Substitutions in a minibinder against shikimate kinase

The target was shikimate kinase from an unclassified Candidatus Omnitrophota bacterium, and the binder had 69 residues. Every structure and binding effect described here was computed, not measured.

Target sequence: MEGNVNNIYLVGMMGSGKSSSGRELARLLSFSFVDLDERVEERLGMSINEIFKTYGEPYFRKVESEVLSEVARDSDQVVASGGGIVLNPCNNETMRKTGRAIYLKTMLDALWERVKHKRDRPLLQTPNPKQVLADLLRIRGPLYEETSSGQFVTNGKSPEAVALEIYRTCFKQS

Starting design: PKPLPELTLDEKKELIMAWLQDMLNMVKNFKVAHSKASGGKKKEVERIFKRDFIPMVEEFIEVLKEMFP

Modelled complex:
Amino acid sequence: MEGNVNNIYLVGMMGSGKSSSGRELARLLSFSFVDLDERVEERLGMSINEIFKTYGEPYFRKVESEVLSEVARDSDQVVASGGGIVLNPCNNETMRKTGRAIYLKTMLDALWERVKHKRDRPLLQTPNPKQVLADLLRIRGPLYEETSSGQFVTNGKSPEAVALEIYRTCFKQS
Amino acid sequence: PKPLPELTLDEKKELIMAWLQDMLNMVKNFKVAHSKASGGKKKEVERIFKRDFIPMVEEFIEVLKEMFP
């Protein structure tokens, strides 16, 4: 299964635009697009909030890794991963062996503006969600950097602009 | 979705293993973040770990109690 796939895994915090930029990048590459969180929800017939509430985050993480492994068997995909995909080292190895991870780096204030009204993020359903977002970035930031082979700052850029920048930097032949 | 007491033994085992694996991963990820933090930021990482890990263990205990009433 390894060595013949050429997938692009977008990693980064919730609010970094992985799905929107990922869809545009897939269009530019003529790749298919996959949203891993949607695949987990489809697999279980449950929303992510329901999964966390019923079985806990660790069960979501287990299914997330299984879904990643299944998706990684195919090639020529842009994969928008969940914000916590990097928390399991096995996922990082899967992404490295079947393609490359690209970090969509977004500063905290921009992340917060993008997510503050969303209710589909179970980790932000707390009394102080901006502080939780900051703390998640403190822990996960080093993991995104360590896992990725390229980083792109998303602040002040449209999804199309981010996708073009990735495309031109990583895939343009010249 | 099945209530926790109604899970089969194999399903309960799978859930327990998922919780144990996540606890191990949280410790590993804390070590990475701590090693890369400087000065007072190490204390911040320690505070975050304590805030996140202890409640995770407490939640696991409650899950176990519900699974095996």
């Amino acid at each position: 299964m390894e060595g013949n796939v050429n997938n692009i895994y977008l990693v980064g915090m919730m609010g970094s635009g992985k799905s929107s930029s990922g869809r545009e990048l897939a269009r530019l590459l003529s790749f298919s697009f996959v949203d891993l969180d949607e695949r987990v929800e489809e697999r279980l017939g449950m929303s992510i909030n329901e999964i966390f509430k019923t079985y806990g985050e660790p069960y979501f993480r287990k299914v997330e890794s299984e879904v990643l492994s299944e998706v990684a068997r195919d090639s020529d995909q842009v994969v928008a991963s969940g914000g916590g995909i990097v928390l399991n080292p096995c996922n990082n190895e899967t992404m490295r062996k079947t393609g490359r991870a690209i970090y969509l780096k977004t500063m905290l204030d921009a992340l917060w503006e993008r997510v503050k009204h969303k209710r589909d993020r179970p980790l932000l359903q707390t009394p102080n969600p901006k502080q939780v977002l900051a703390d998640l970035l403190r822990i996960r930031g080093p993991l995104y950097e360590e896992t990725s082979s390229g980083q792109f700052v998303t602040n002040g850029k449209s999804p199309e602009a981010v996708a073009l920048e990735i495309y031109r930097t990583c895939f343009k032949q010249s | 979705p099945k209530p926790l007491p109604e899970l089969t033994l194999d399903e309960k085992k799978e859930l327990i293993m998922a919780w144990l694996q996540d606890m191990l991963n949280m410790v590993k990820n804390f070590k990475v973040a701590h090693s890369k933090a400087s000065g007072g930021k190490k204390k911040e990482v320690e505070r975050i770990f304590k805030r996140d890990f202890i409640p995770m263990v407490e939640e696991f205990i409650e899950v176990l109690k519900e699974m095996f009433p």

The binder's N-terminal loop lay against target Met46 and Tyr55. Its first helix ran from target Tyr55, Pro58 and Lys62 to a hydrophobic patch formed by Leu87, Ile139 and Leu143. Its second helix faced the charged target residues Asp135 and Arg138. Each trial modified the current lead, initially this design, and was compared with it.

Trial 1. Lys2Glu, Asn25Ser and Met56Tyr together made predicted affinity much lower. Binder position 2 lost its backbone hydrogen bond to target Tyr55, and binder Pro1, Leu4 and Leu15 lost packing around target Met46 and Tyr55. Ser25, like the asparagine, only grazed the target, while the binder's new Tyr56 reached target Pro58. A displaced N-terminal loop may explain the decline.

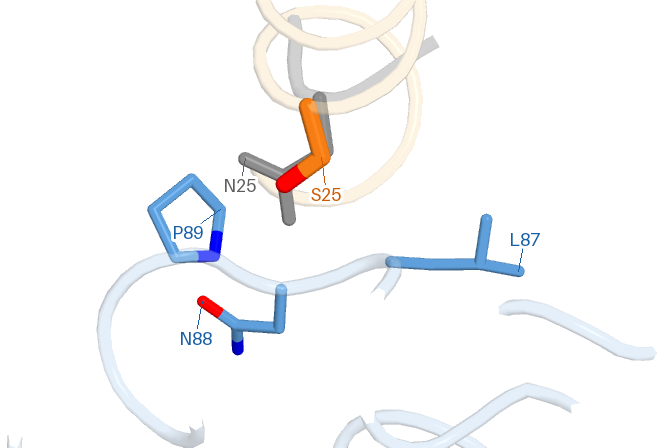
Asn25Ser near target Leu87, Asn88 and Pro89, with the old side chain gray, the new one orange and target residues blue. Dashes in these pictures mark polar contacts in a single prediction; the description keeps to bonds found in a majority of the models.

Trial 2. Leu7Glu, Leu15Ile and Lys28Tyr were predicted to diminish binding. Binder position 7 stayed peripheral, and Tyr28 gained packing on target Pro89. Ile15 kept target Tyr59 but lost Tyr55, and the hydrogen bonds from binder Lys2 and Trp19 to Tyr55 disappeared. Loosening around that tyrosine probably outweighed the new packing.

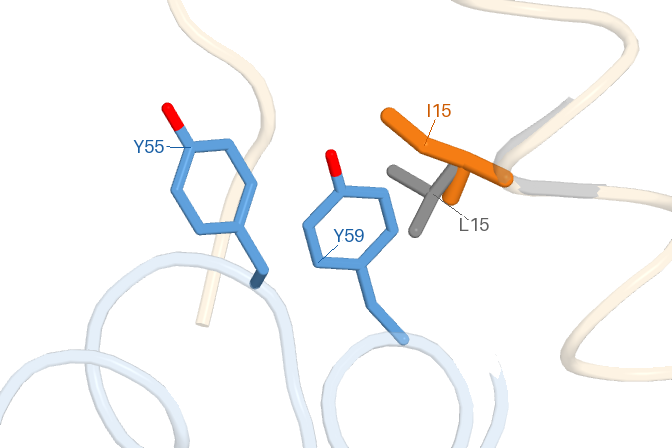
Leu15Ile beside target Tyr55 and Tyr59.

Trial 3. Pro1Leu left predicted affinity essentially unchanged, and the starting design remained the lead. Leucine covered target Met46 and Tyr55 as proline had, suggesting that either nonpolar side chain suited the binder's tip.

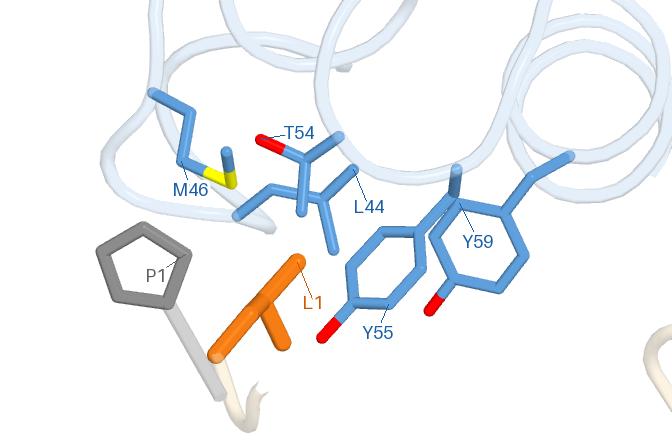
Pro1Leu near target Met46, Tyr55 and Tyr59.

Trial 4. With Ile48Arg, predicted affinity was far lower. The isoleucine, in the binder's second helix, had packed against target Asp135, Arg138 and Ile139. Arginine gave up that packing and put a positive charge near Arg138. Binder Ala18 and Asn29 also lost packing, so repulsion and poor fit may have shifted the first helix too.

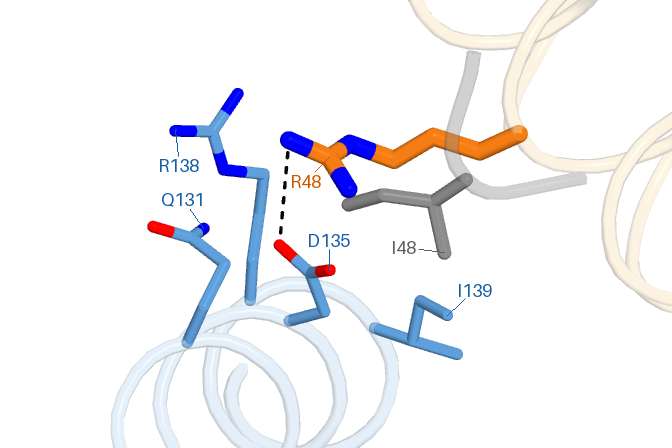
Ile48Arg among target Asp135, Arg138 and Ile139.

Trial 5. Asp22Tyr was predicted to boost binding, and this design became the current lead. The aspartate, in the binder's first helix, had held a negative charge close to target Glu57. Tyrosine kept the packing on target Pro58 and Arg61, and both packed against Glu57 and hydrogen-bonded to it. Exchanging a repelled charge for a neutral ring likely accounted for the gain.

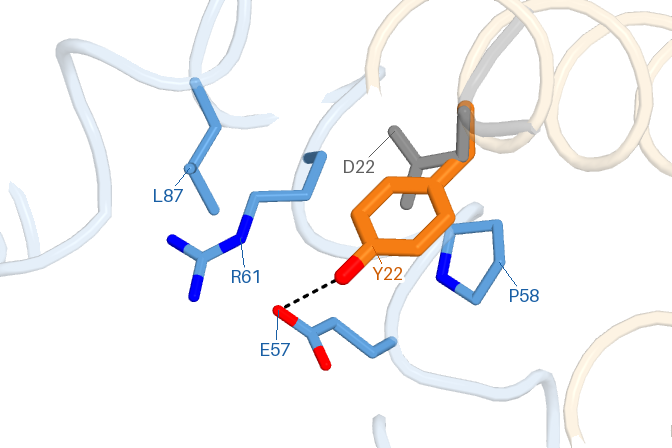
Asp22Tyr with target Glu57, Pro58 and Arg61.

Trial 6. Trp19Tyr, Lys41Glu and Pro55Lys gave higher predicted affinity, and all three were carried forward. Binder Tyr19 preserved tryptophan's hydrogen bond to the target Tyr55 backbone and its packing on Pro58. Glu41 replaced a like-charge pairing with a salt bridge to target Arg138, although binder Glu44 lost its own bridge there. Binder position 55 made no lasting contact, but removing proline may have steadied the second helix, where neighbouring Met56 now packed on target Pro58. This trial alone could not apportion the credit.

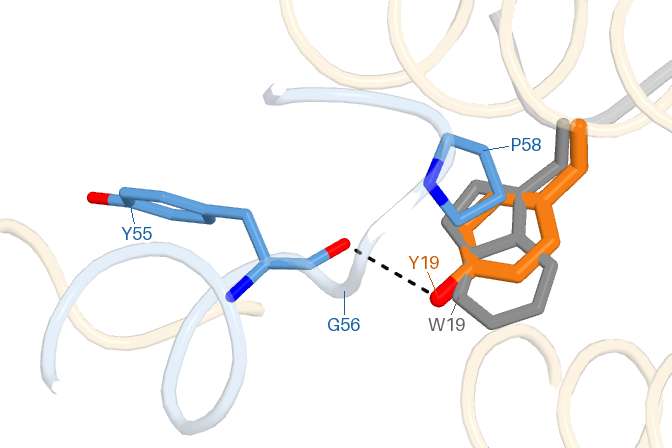
Trp19Tyr beside target Tyr55, Gly56 and Pro58.

Trial 7. Glu41Met had no appreciable effect on predicted binding and was not adopted. Methionine only brushed target Arg138, so the salt bridge it removed appeared to contribute little.

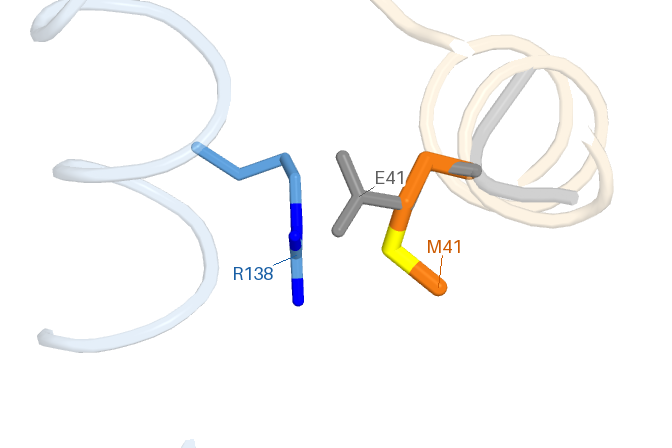
Glu41Met near target Arg138.

Trial 8. Predicted affinity also held steady with the reversion Glu41Lys, and the lead kept its glutamate. Lysine again lay against the like-charged target Arg138, while binder Glu44 recovered its bridge, perhaps compensating. The gain in trial 6 therefore more likely came from Trp19Tyr, Pro55Lys or both.

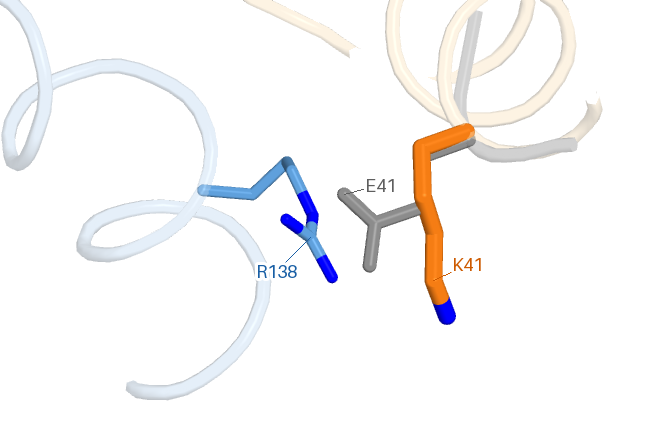
Glu41Lys near target Arg138.

Trial 9. Leu4Lys, Asn29Arg and Glu44Ala were predicted to diminish binding sharply. Binder Lys4 traded packing on target Tyr55 for a hydrogen bond to the Thr54 backbone, and binder Pro1 and Lys2 lost their holds on target Met46 and Tyr55, respectively. Arg29 lost the hydrogen bond to the target Leu87 backbone and laid a charge on the hydrophobic patch. Ala44 still packed on target Arg138. Either the disturbed loop or the charge on the patch could have been costly.

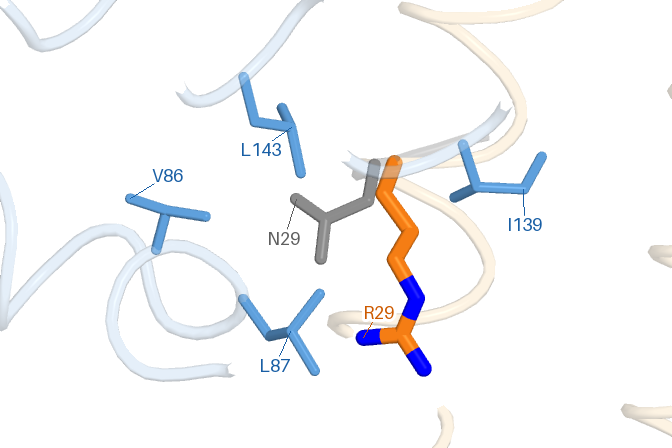
Asn29Arg with target Leu87, Ile139 and Leu143.

Trial 10. Predicted affinity was much lower with Tyr19Lys, Arg51Ala and Met56Trp. Binder Lys19 still touched target Pro58 but no longer hydrogen-bonded to the Tyr55 backbone. Ala51 could not form the salt bridge to target Asp135, and binder Trp56 and Ala18 both came away from Pro58. Poorer coverage of that proline and the missing hydrogen bond were plausible causes, though neither was isolated.

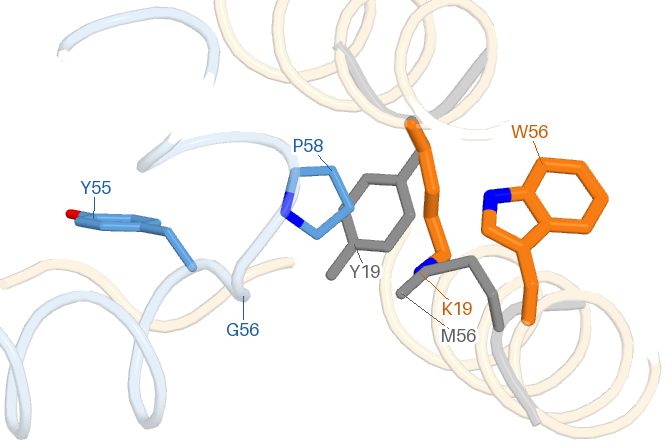
Tyr19Lys and Met56Trp around target Tyr55, Gly56 and Pro58.

Trial 11. Leu15Tyr, Tyr22Phe and Arg51Pro lowered predicted affinity. Binder Tyr15 gained packing and a hydrogen bond at target Tyr55, while binder Leu4 and Tyr19 lost theirs, as if crowded out. Phe22 kept its packing but lacked the hydroxyl to bond with target Glu57. Pro51 lost the bridge to target Asp135 and may have distorted the binder's second helix.

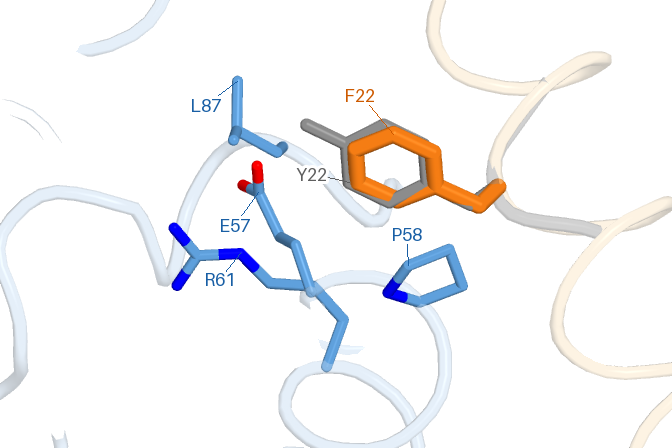
Tyr22Phe with target Glu57, Pro58 and Arg61.

Trial 12. Asn29Ile made little difference to predicted binding and was set aside. Isoleucine kept the packing on target Leu87 and Leu143 but could not hydrogen-bond to the Leu87 backbone. Either that bond mattered little or added packing elsewhere, including binder Val45 on target Ile139, offset its loss.

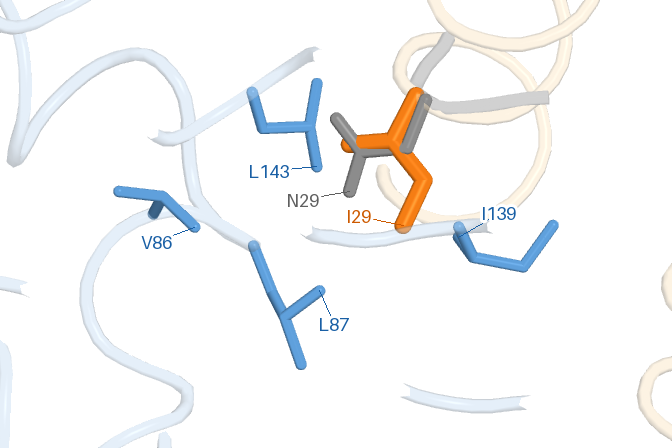
Asn29Ile with target Leu87, Ile139 and Leu143.

Trial 13. The combination of Lys2Arg, Leu15Ala and Glu59Trp was predicted to diminish binding. Binder Arg2 retained the backbone hydrogen bond to target Tyr55, and Trp59 settled against target Gly56. Ala15 was too short to pack well on target Tyr59, and binder Ala18 lost target Pro58. Thinner packing along the first helix was a possible cause.

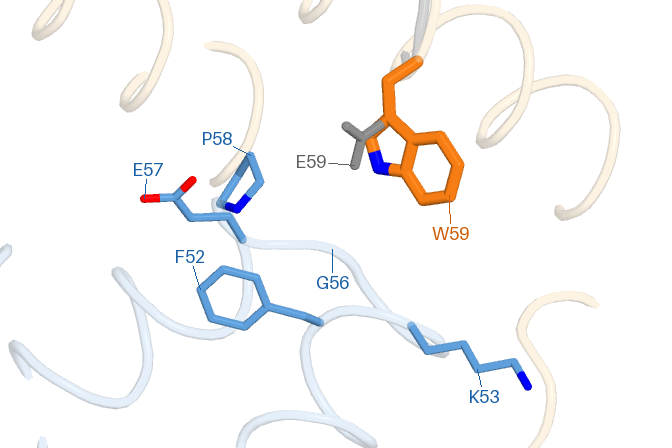
Glu59Trp near target Gly56, Glu57 and Pro58.

Trial 14. With Arg51His, predicted affinity stayed about level, and the lead kept arginine. Histidine lost the salt bridge to target Asp135 and made no persistent contact. The bridge thus seemed dispensable, and its loss alone was unlikely to explain trials 10 and 11.

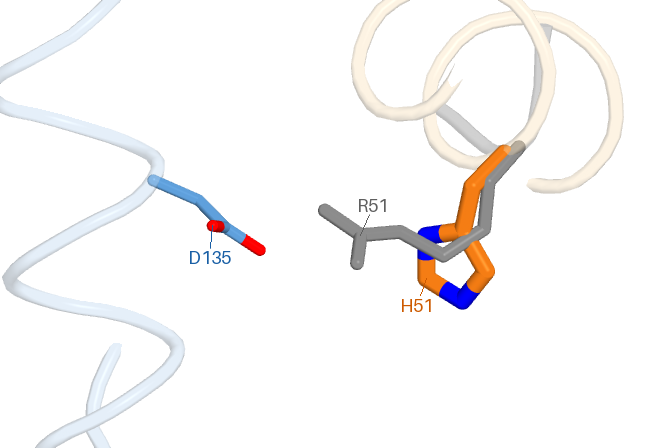
Arg51His near target Asp135.

Trial 15. Asn29Asp was roughly neutral for predicted binding and was not retained. Like isoleucine, aspartate packed on target Leu87 and Leu143 without the hydrogen bond, while binder Leu7 and Leu15 gained packing on target Tyr55. Tolerance of an acid at position 29 suggested that compact size mattered more there than polarity.

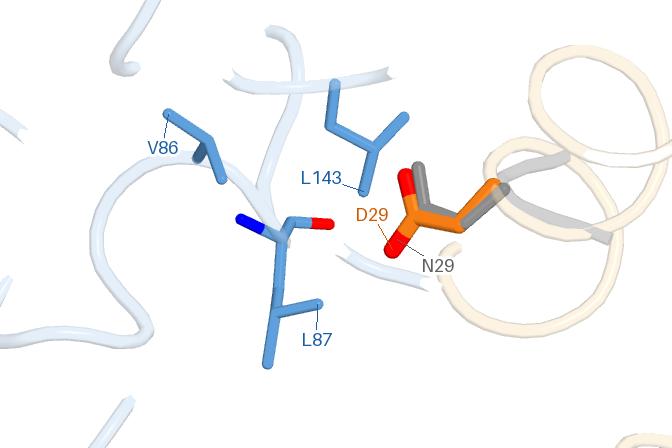
Asn29Asp with target Val86, Leu87 and Leu143.

Trial 16. Arg47Asn left predicted affinity much as it was, and the lead stood. Binder Arg47 had bridged to target Asp135 in the starting design but only skimmed it in the current lead. Asparagine made no stable contact, and there was apparently little to lose.

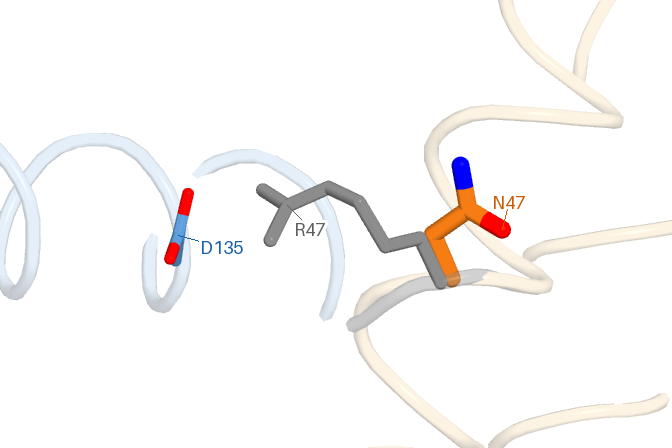
Arg47Asn near target Asp135.

Trial 17. Tyr22His was predicted to bind about as well as the current lead, and did not replace it. Histidine packed on target Glu57 and Pro58 but lost the hydrogen bond to Glu57 and the contact with Arg61. The benefit in trial 5 therefore probably came more from replacing the acid with a ring than from tyrosine's hydroxyl.

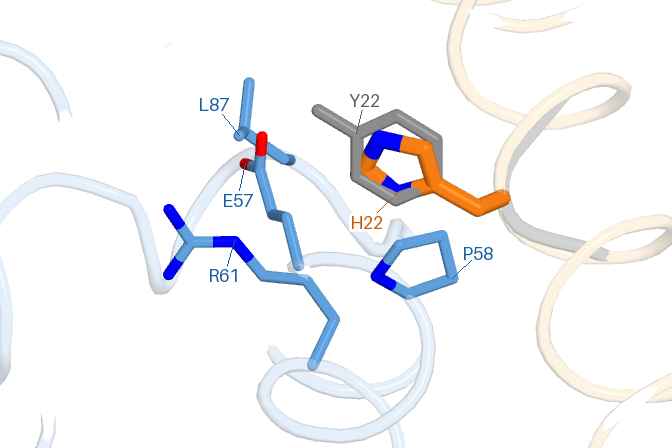
Tyr22His with target Glu57, Pro58 and Arg61.

The best design overall came from trial 6 and carried Trp19Tyr, Asp22Tyr, Lys41Glu and Pro55Lys. Its predicted affinity was far higher than the starting design's, and its interface was modelled with confidence.

Final design: PKPLPELTLDEKKELIMAYLQYMLNMVKNFKVAHSKASGGEKKEVERIFKRDFIKMVEEFIEVLKEMFP

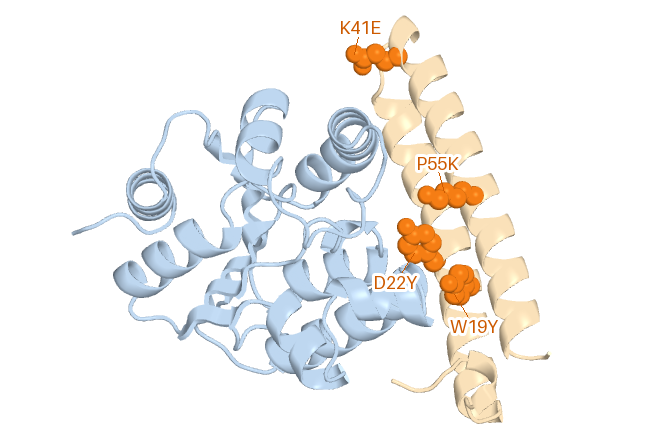
The final complex, with the target pale blue, the binder pale orange and the side chains that differ from the start as orange spheres.

The predictions favored a binder with a ring, tyrosine or histidine, at position 22 against target Glu57 and Pro58, and a nonpolar residue such as isoleucine at 48 against target Arg138 and Ile139. Single substitutions argued against aspartate at the former and arginine at the latter.

Combined substitutions gave less certain support for an aromatic hydrogen-bond donor at binder position 19, leucines at 4 and 15 against target Tyr55 and Tyr59, and an N-terminal loop whose backbone stayed bonded to Tyr55. Binder position 29 accepted compact side chains over target Leu87 and Leu143, while position 41 tolerated either charge and positions 47 and 51 needed no salt bridge. Overall, the predictions favored close packing on the target's Tyr55 to Tyr59 stretch and its hydrophobic patch, and disfavored trading that packing for new contacts at the edge.